# Redesigning a minibinder against an MPN domain protein

The target is an MPN domain-containing protein from Paraglaciecola agarilytica: MFSEQEQRTIDKAIEIIESKARKNALTFNYRSELCKFLQMKLAHHTREVFSVIYLNVHNEMLNYEEVFLGTVSHASVHPREIAKKALDCGAESVILAHNHPSGSLQVSASDECVTENIQSALRTLDIGVQDHIIVSHRGTTSFVDLNLL

The starting design is a minibinder of 94 residues: STADTVEIIELILAVAQLLLAGYPRLKRELTRAANEAIRATRAGDLGALRRASREAVRVFEEARREVRPQADQLERLQRTFEFTVNNFELAESQ

Modelled complex:
């Protein structure tokens, strides 16, 4: 066990590490940067994976999470858990994403439903949903580009 | 940058090794995963980085359960590690 003084020293070291990491924070300046990042994170999965990018007011990524989807698509995506994480990390907005292992870039009714549910939950907290990106080995589809957001 | 990313991972590992001094299996596993992440970062091998990062996160999560007095400190290190890797991957996607 560490003494109280040792705990304070360790906490200060962690603060320094956190500060160094934050100095290297990057923003998503362009759609192509976002899509390349998401393809790298998602395109290799052989099952559907839903993910969320949490962003601050400067569009810097505060966090990134993946949720493996079972045989019931999107049933494992819970808007209240996204809302909790967004508040915990201080997010002002999110970007949603998931992959289609089949290669399809089509938006399904289930994709639209989960997006609406998340948007509704986050709206009451003044947290925006900037886009929902579908990823496959063939490319990406944007809800914003399709006027679905 | 590559050098900044490596430096931050090395600092995270140094503090985590201190917190895990009484848990040699977890210390070894985290050290291995972090070193693989460093190697992958230097090589620009994003597939290897993703694999090493997932292993490091798995070890952090186990450590948080096993090393309860330091669970909050280990969580902060884990979050900083994840942030650092994700930020590097974003930079490489530009």
């Amino acid at each position: 066990m560490f003494s109280e003084q040792e705990q304070r020293t360790i906490d200060k070291a962690i603060e320094i590490i956190e500060s160094k990491a934050r100095k290297n924070a990057l923003t998503f300046n362009y759609r192509s940067e976002l899509c390349k990042f998401l393809q790298m994170k998602l395109a290799h999965h052989t099952r559907e994976v839903f993910s969320v990018i949490y962003l601050n007011v400067h569009n810097e990524m505060l966090n990134y999470e993946e949720v493996f989807l079972g045989t019931v698509s999107h049933a494992s995506v819970h808007p209240r858990e996204i809302a909790k994480k967004a508040l915990d990390c201080g997010a002002e907005s999110v970007i949603l994403a998931h992959n289609h292992p089949s290669g399809s870039l089509q938006v399904s009714a289930s994709d639209e439903c989960v997006t609406e549910n998340i948007q509704s939950a986050l709206r009451t907290l003044d947290i925006g949903v900037q886009d929902h990106i579908i990823v496959s080995h063939r490319g990406t589809t944007s809800f914003v580009d399709l006027n679905l957001l | 940058s590559t050098a900044d990313t490596v430096e931050i991972i090395e600092l995270i590992l140094a503090v985590a090794q201190l917190l895990l001094a009484g848990y040699p299996r977890l210390k070894r596993e985290l050290t291995r995963a972090a070193n693989e992440a460093i190697r992958a970062t230097r090589a620009g091998d994003l597939g290897a980085l993703r694999r090493a990062s997932r292993e490091a996160v798995r070890v952090f999560e186990e450590a948080r359960r096993e090393v309860r007095p330091q669970a909050d400190q280990l969580e902060r290190l884990q979050r900083t590690f994840e942030f650092t890797v994700n930020n590097f991957e974003l930079a490489e996607s530009q």

The site centres on a target helix where nonpolar I10, I14, I17 and A21 lie among charged D11, E18 and K20. Beside it, target L26, F37, M40 and M61 form a greasy patch near K41. Binder helices 1 and 4 lie against the target helix, helix 4 continues to the patch, and helix 3 meets the edge.

Every structure and binding outcome here is computed, not measured. Each variant is built on and compared with the working design, the best so far.

## 1. T2V, Q73N and N87Q

Up, down, or flat: binding after T2V, Q73N and N87Q?

Prediction: Flat. On helix 4, the shorter N73 still rests on target I14 but loses its hydrogen bonds to target Q7 and D11. Binder Q87 keeps a bond to the target backbone at L26 and adds one at M61, perhaps compensating. Binder position 2 stays off the interface.

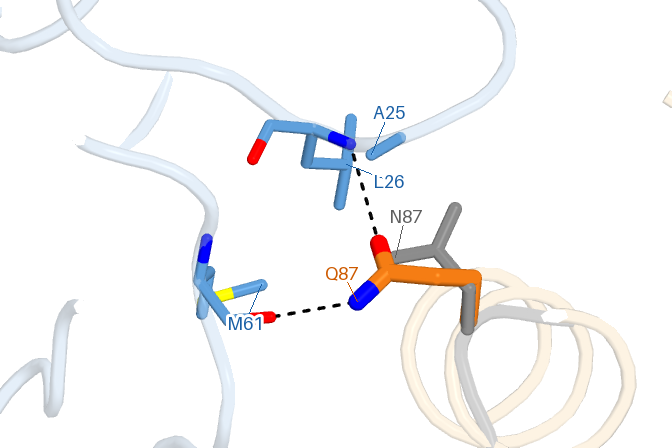
N87Q beside target A25, L26 and M61, with the old side chain gray, the new one orange and target residues blue. The close-ups each come from a single predicted structure, whose polar contacts are dashed; only those that persist from model to model count as bonds in the text.

## 2. P69K and L90K

Is binding enhanced by P69K with L90K?

Prediction: No, essentially unaltered. The binder's loop residue K69 finds target M1, while K90 on helix 4 trades target L26, F28 and F37 for M61. The leucine's packing may be dispensable.

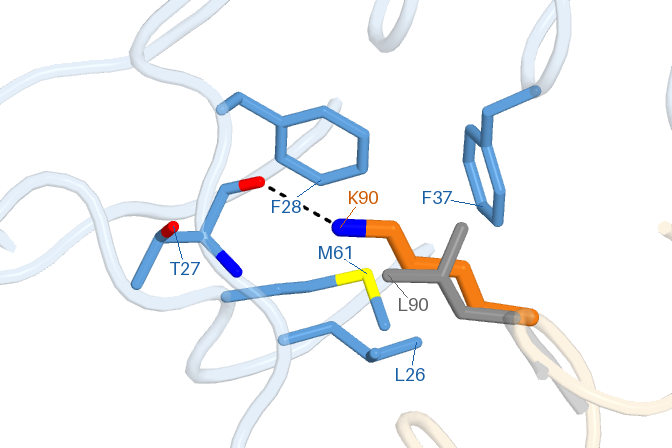
L90K with target L26, F28, F37 and M61.

## 3. L18V, R50L and R54K

Do L18V, R50L and R54K weaken binding?

Prediction: No, binding looks unaffected. Binder V18 keeps target F2 but loses I10. Replacing the helix 3 arginines removes hydrogen bonds to target M40 and H44 and a salt bridge to E66, while binder L50 settles against target K41. These polar links seem to add little.

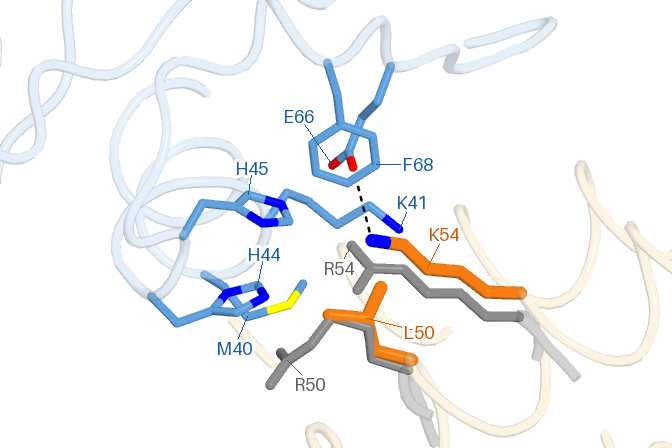
R50L and R54K near target M40, K41, H44 and E66.

## 4. I12T and S53A

Do I12T and S53A make this a better binder?

Prediction: Yes, they do, and both enter the working design. On helix 1, T12 only grazes target I17, where isoleucine sat firmly, and binder position 53 has no lasting contact either way. Binder Q94 gains a hydrogen bond to the backbone of target E33, but some nearby packing goes. The contacts leave the gain unexplained.

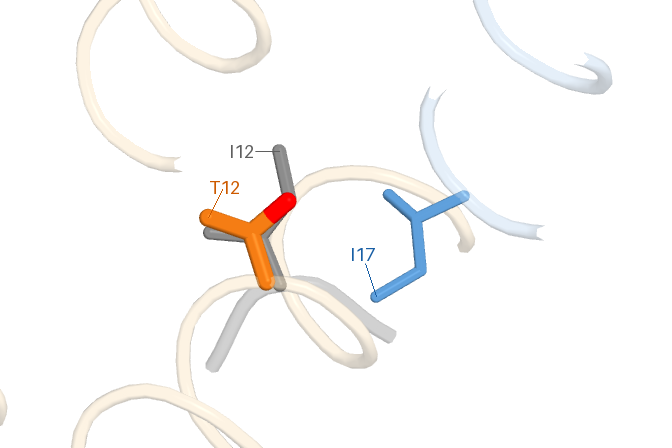
I12T beside target I17.

## 5. E89W, L90M and A91F

Does binding go up, down, or stay flat after E89W, L90M and A91F?

Prediction: Down, sharply. At the end of helix 4, W89 gives up glutamate's salt bridge to target K41 and its contact with M40. Binder M90 shifts from target L26 and F28 toward Y64 and makes a backbone hydrogen bond with K41, while binder F91 covers target L26. Lost charge pairing or added bulk could be responsible.

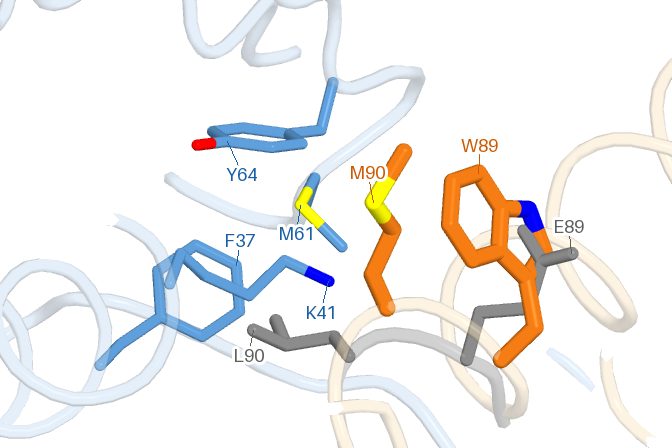
L90M and E89W with target F37, K41, M61 and Y64.

## 6. G22E and Q73N

Is binding enhanced by the G22E and Q73N variant?

Prediction: No, diminished. The binder's loop residue E22 merely brushes target M1, and binder N73 again drops the bonds to target Q7 and D11. That loss is a plausible cause, possibly masked by the other replacements in variant 1.

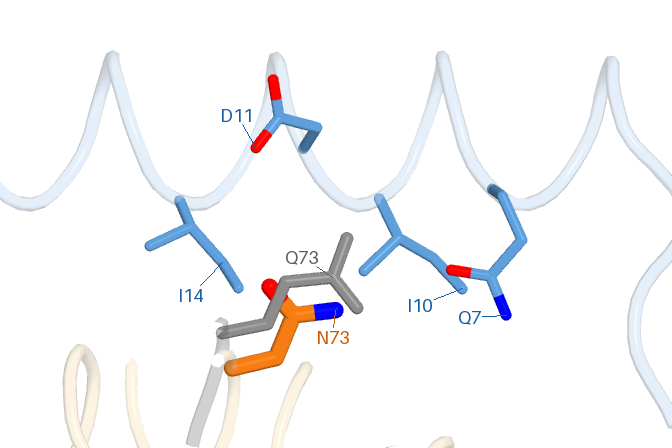
Q73N with target Q7, I10, D11 and I14.

## 7. R50Q and Q70N

Does pairing R50Q with Q70N weaken binding?

Prediction: Yes, it does. Both side chains shorten: binder Q50 loosens against target H44, and loop residue N70 leaves target F2. Since variant 3 tolerates losing the arginine, the loop replacement is the likelier cause.

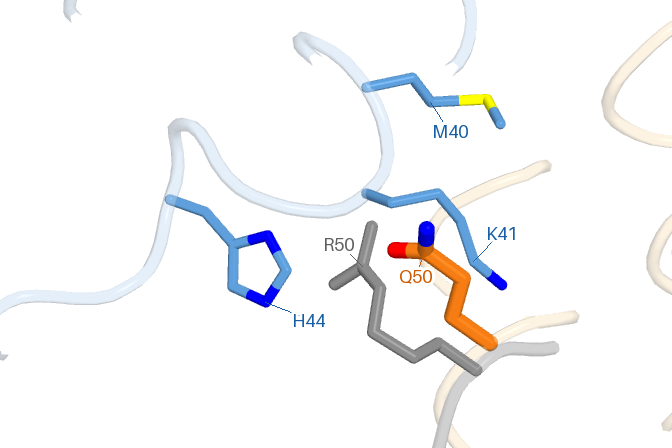
R50Q near target M40, K41 and H44.

## 8. L11Y and E89S

Is this a better binder with L11Y and E89S?

Prediction: No, a worse one. On helix 1, Y11 lies against target I17 and K20 as leucine did, but binder E7 loses its salt bridge to that lysine. Binder S89 reaches neither M40 nor K41 on the target. Either broken charge pair could matter.

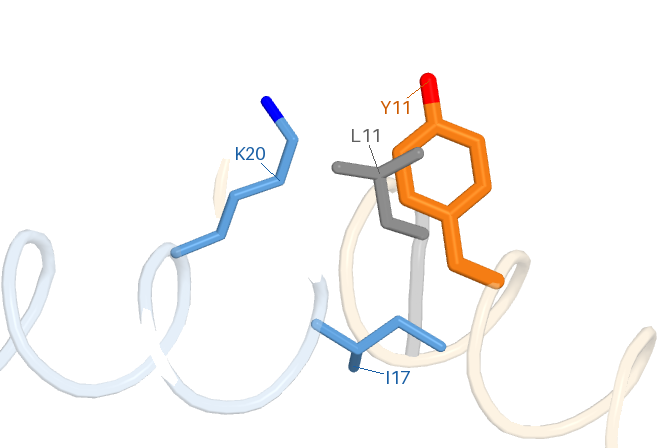
L11Y beside target I17 and K20.

## 9. I8Y, E89G and Q94P

Up, down, or flat: binding with I8Y, E89G and Q94P?

Prediction: Down, a long way. Binder Y8 retains target K20 and A21 and adds a hydrogen bond to N24. However, binder G89 loses the salt bridge to target K41, and the terminal P94 lets go of target E33. Glycine may also destabilize helix 4.

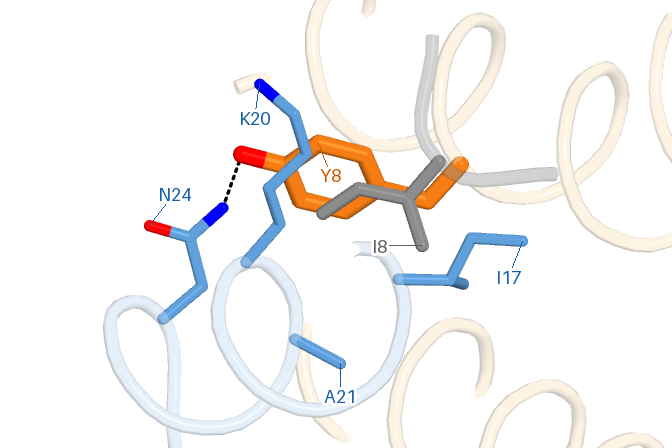
I8Y with target I17, K20, A21 and N24.

## 10. D4L and R79E

Is binding to the target enhanced by D4L and R79E?

Prediction: No, diminished. Both original residues only skim the target. Now binder L4 leans on target N24, and binder E79 forms a salt bridge with target K85. These contacts look helpful and do not explain the decline.

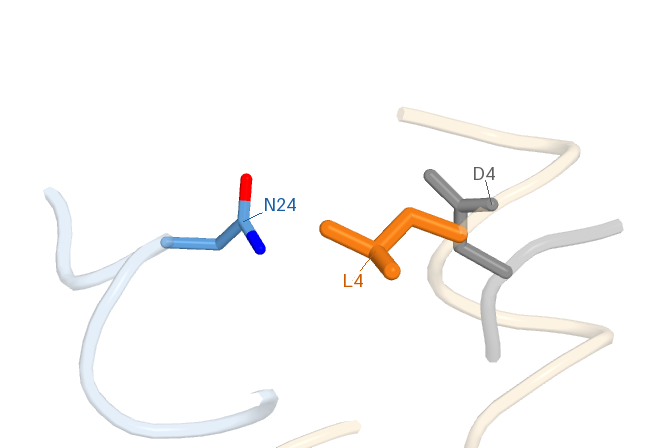
D4L beside target N24.

## 11. L18Y, Q73K and L90F

Do L18Y, Q73K and L90F weaken binding?

Prediction: Yes, they do. Binder Y18 keeps target F2 and I10, while binder K73 exchanges glutamine's hydrogen bonds for a salt bridge with target D11. The larger F90 leaves target F28 and M61 for K36 and M40, and binder N87 loses its bond to the target L26 backbone. The ring may be displacing this end of helix 4.

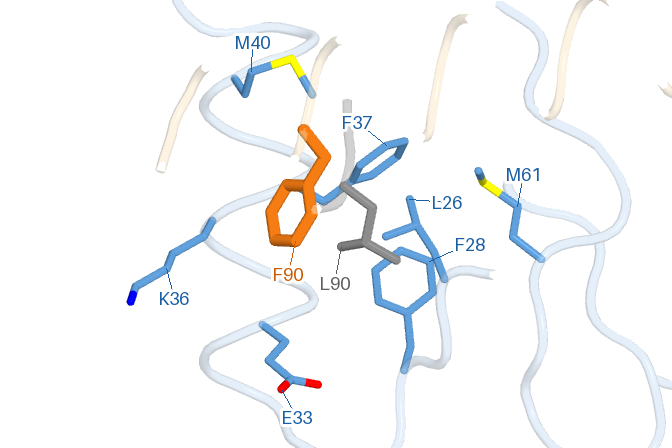
L90F among target L26, F28, K36, F37, M40 and M61.

## 12. R50V, N86P and Q94I

Do R50V, N86P and Q94I make a better binder?

Prediction: No, a much worse one. Binder V50 and I94 lose target H44 and E33, respectively. Binder P86 gives up packing against target M61 and a hydrogen bond to N63. Proline also lacks the backbone hydrogen that holds a helix together, so it may distort helix 4.

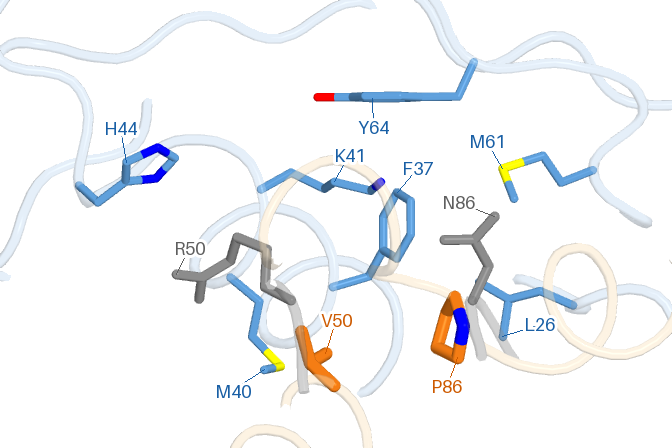
N86P and R50V with target F37, H44 and M61.

## 13. R76A and F83W

Up, down, or flat: where do R76A and F83W take binding?

Prediction: Down, steeply. In helix 4, A76 cannot replace arginine's salt bridges to target D11 and E18, and it hardly reaches I14. Binder W83 gains a hydrogen bond to the target M61 backbone but loses target A21 and L62. Both replacements could contribute.

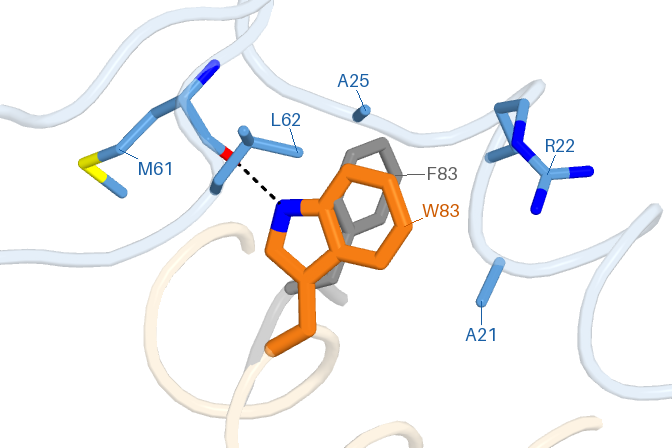
F83W among target A21, R22, A25, M61 and L62.

## 14. R76E and N86L

Is binding enhanced by R76E together with N86L?

Prediction: No, greatly diminished. Binder E76 still touches target I14, but the salt bridges vanish and its negative charge sits near target E18. Binder L86 loses target M61 and N63. Alongside variant 13, this suggests the acidic site prefers a positive partner, though neither variant isolates the effect.

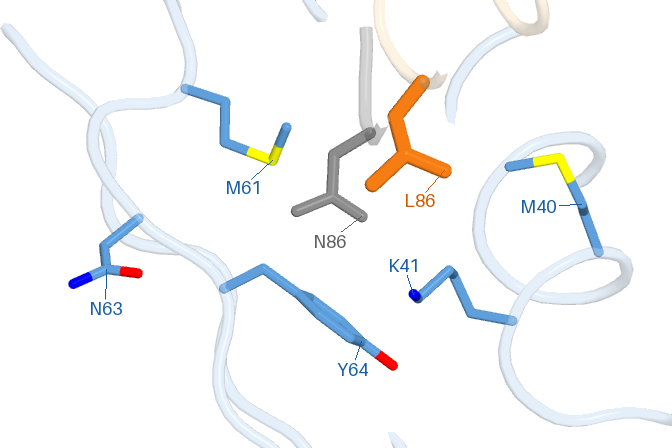
N86L with target K41, M61 and N63.

## 15. E7R, N87Q and L90F

Does combining E7R, N87Q and L90F weaken binding?

Prediction: Yes, it does. Reversing the charge at binder position 7 removes the salt bridge to target K20. Binder Q87 moves its hydrogen bond from the backbone of target L26 to that of N24, and binder F90 again turns toward target K36 and M40. Any of these changes may be costly.

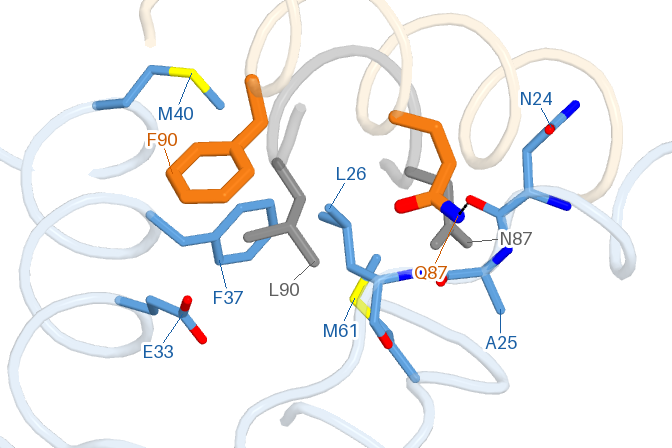
L90F and N87Q with target N24, A25, L26, F37 and M40.

## 16. R79Q and A91D

Do R79Q and A91D make this binder better?

Prediction: No, worse. Binder Q79 loses only a faint contact with target D88. Binder D91 presses against target L26, which alanine scarcely met, and holding a charge beside that greasy side chain is probably unfavorable.

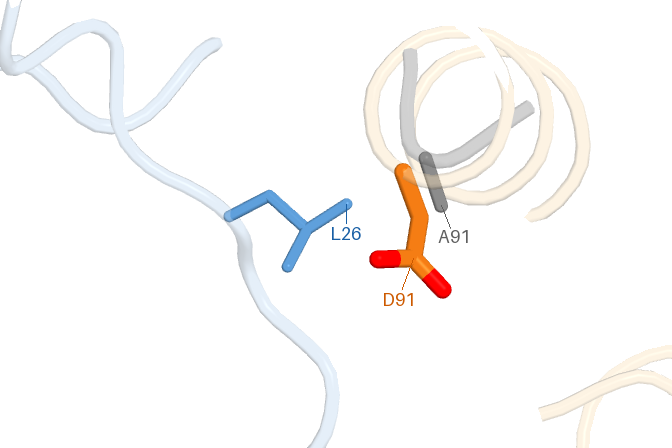
A91D beside target L26.

## 17. D4E, G22E and L90A

Up, down, or flat: binding after D4E, G22E and L90A?

Prediction: Up, by a lot, and all three replacements are kept. Binder E4 still only grazes target N24, and binder E22 has no stable contact. The small A90 gives up target L26 and F28, keeps F37 and M61, and gains a backbone hydrogen bond with K41. Nearby, binder N86 bonds to the target L62 backbone and binder F83 adds target E60.

Alanine may let helix 4 seat more closely, although it is never tested alone. The bond to target K41 is unlikely to be the whole explanation, because it also appears in variant 5.

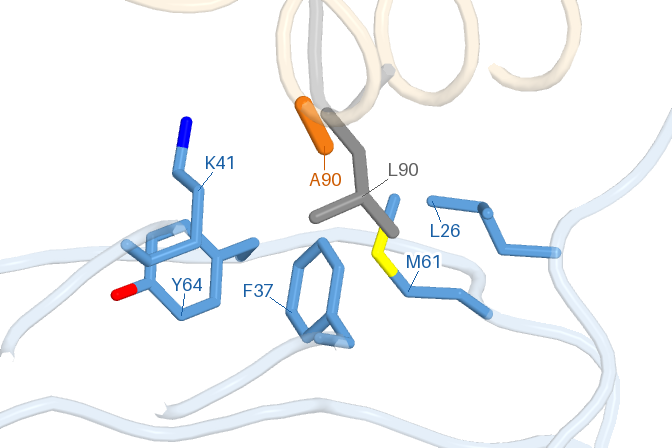
L90A with target L26, F37, K41, M61 and Y64.

## What this target wants

The best design carries D4E, I12T, G22E, S53A and L90A. It has a confidently modelled interface and is predicted to bind far better than the start.

Its sequence is: STAETVEIIELTLAVAQLLLAEYPRLKRELTRAANEAIRATRAGDLGALRRAAREAVRVFEEARREVRPQADQLERLQRTFEFTVNNFEAAESQ

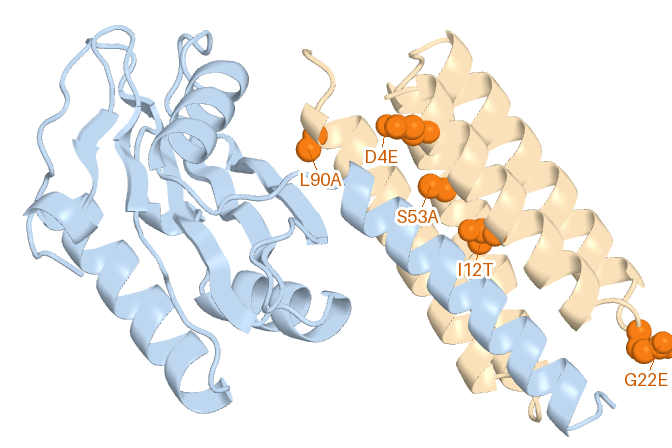
The final complex, with the target pale blue, the binder pale orange and side chains that differ from the start as orange spheres.

The predictions favor nonpolar cover along the target's first helix and neighboring F2, supplied by binder I8, L11, L18, L19, L77 and F83, with help from Q70 and T80. Around that cover they favor matched polar partners: acidic E7 for target K20, Q73 long enough to reach target Q7 and D11, and positive R76 for target D11 and E18.

At the greasy patch, the favored binder uses N86 and N87 to hydrogen bond to the target backbone, followed by a small A90. Binder E89 is worth keeping, since every variant replacing it fares worse, although it is not among the final contacts.

The predictions discourage removing the positive charge at binder position 76, putting proline or glycine into helix 4, and placing aromatic rings at 89 to 91 or an acid at 91. Every variant combines replacements, so each of these single-position lessons remains an inference.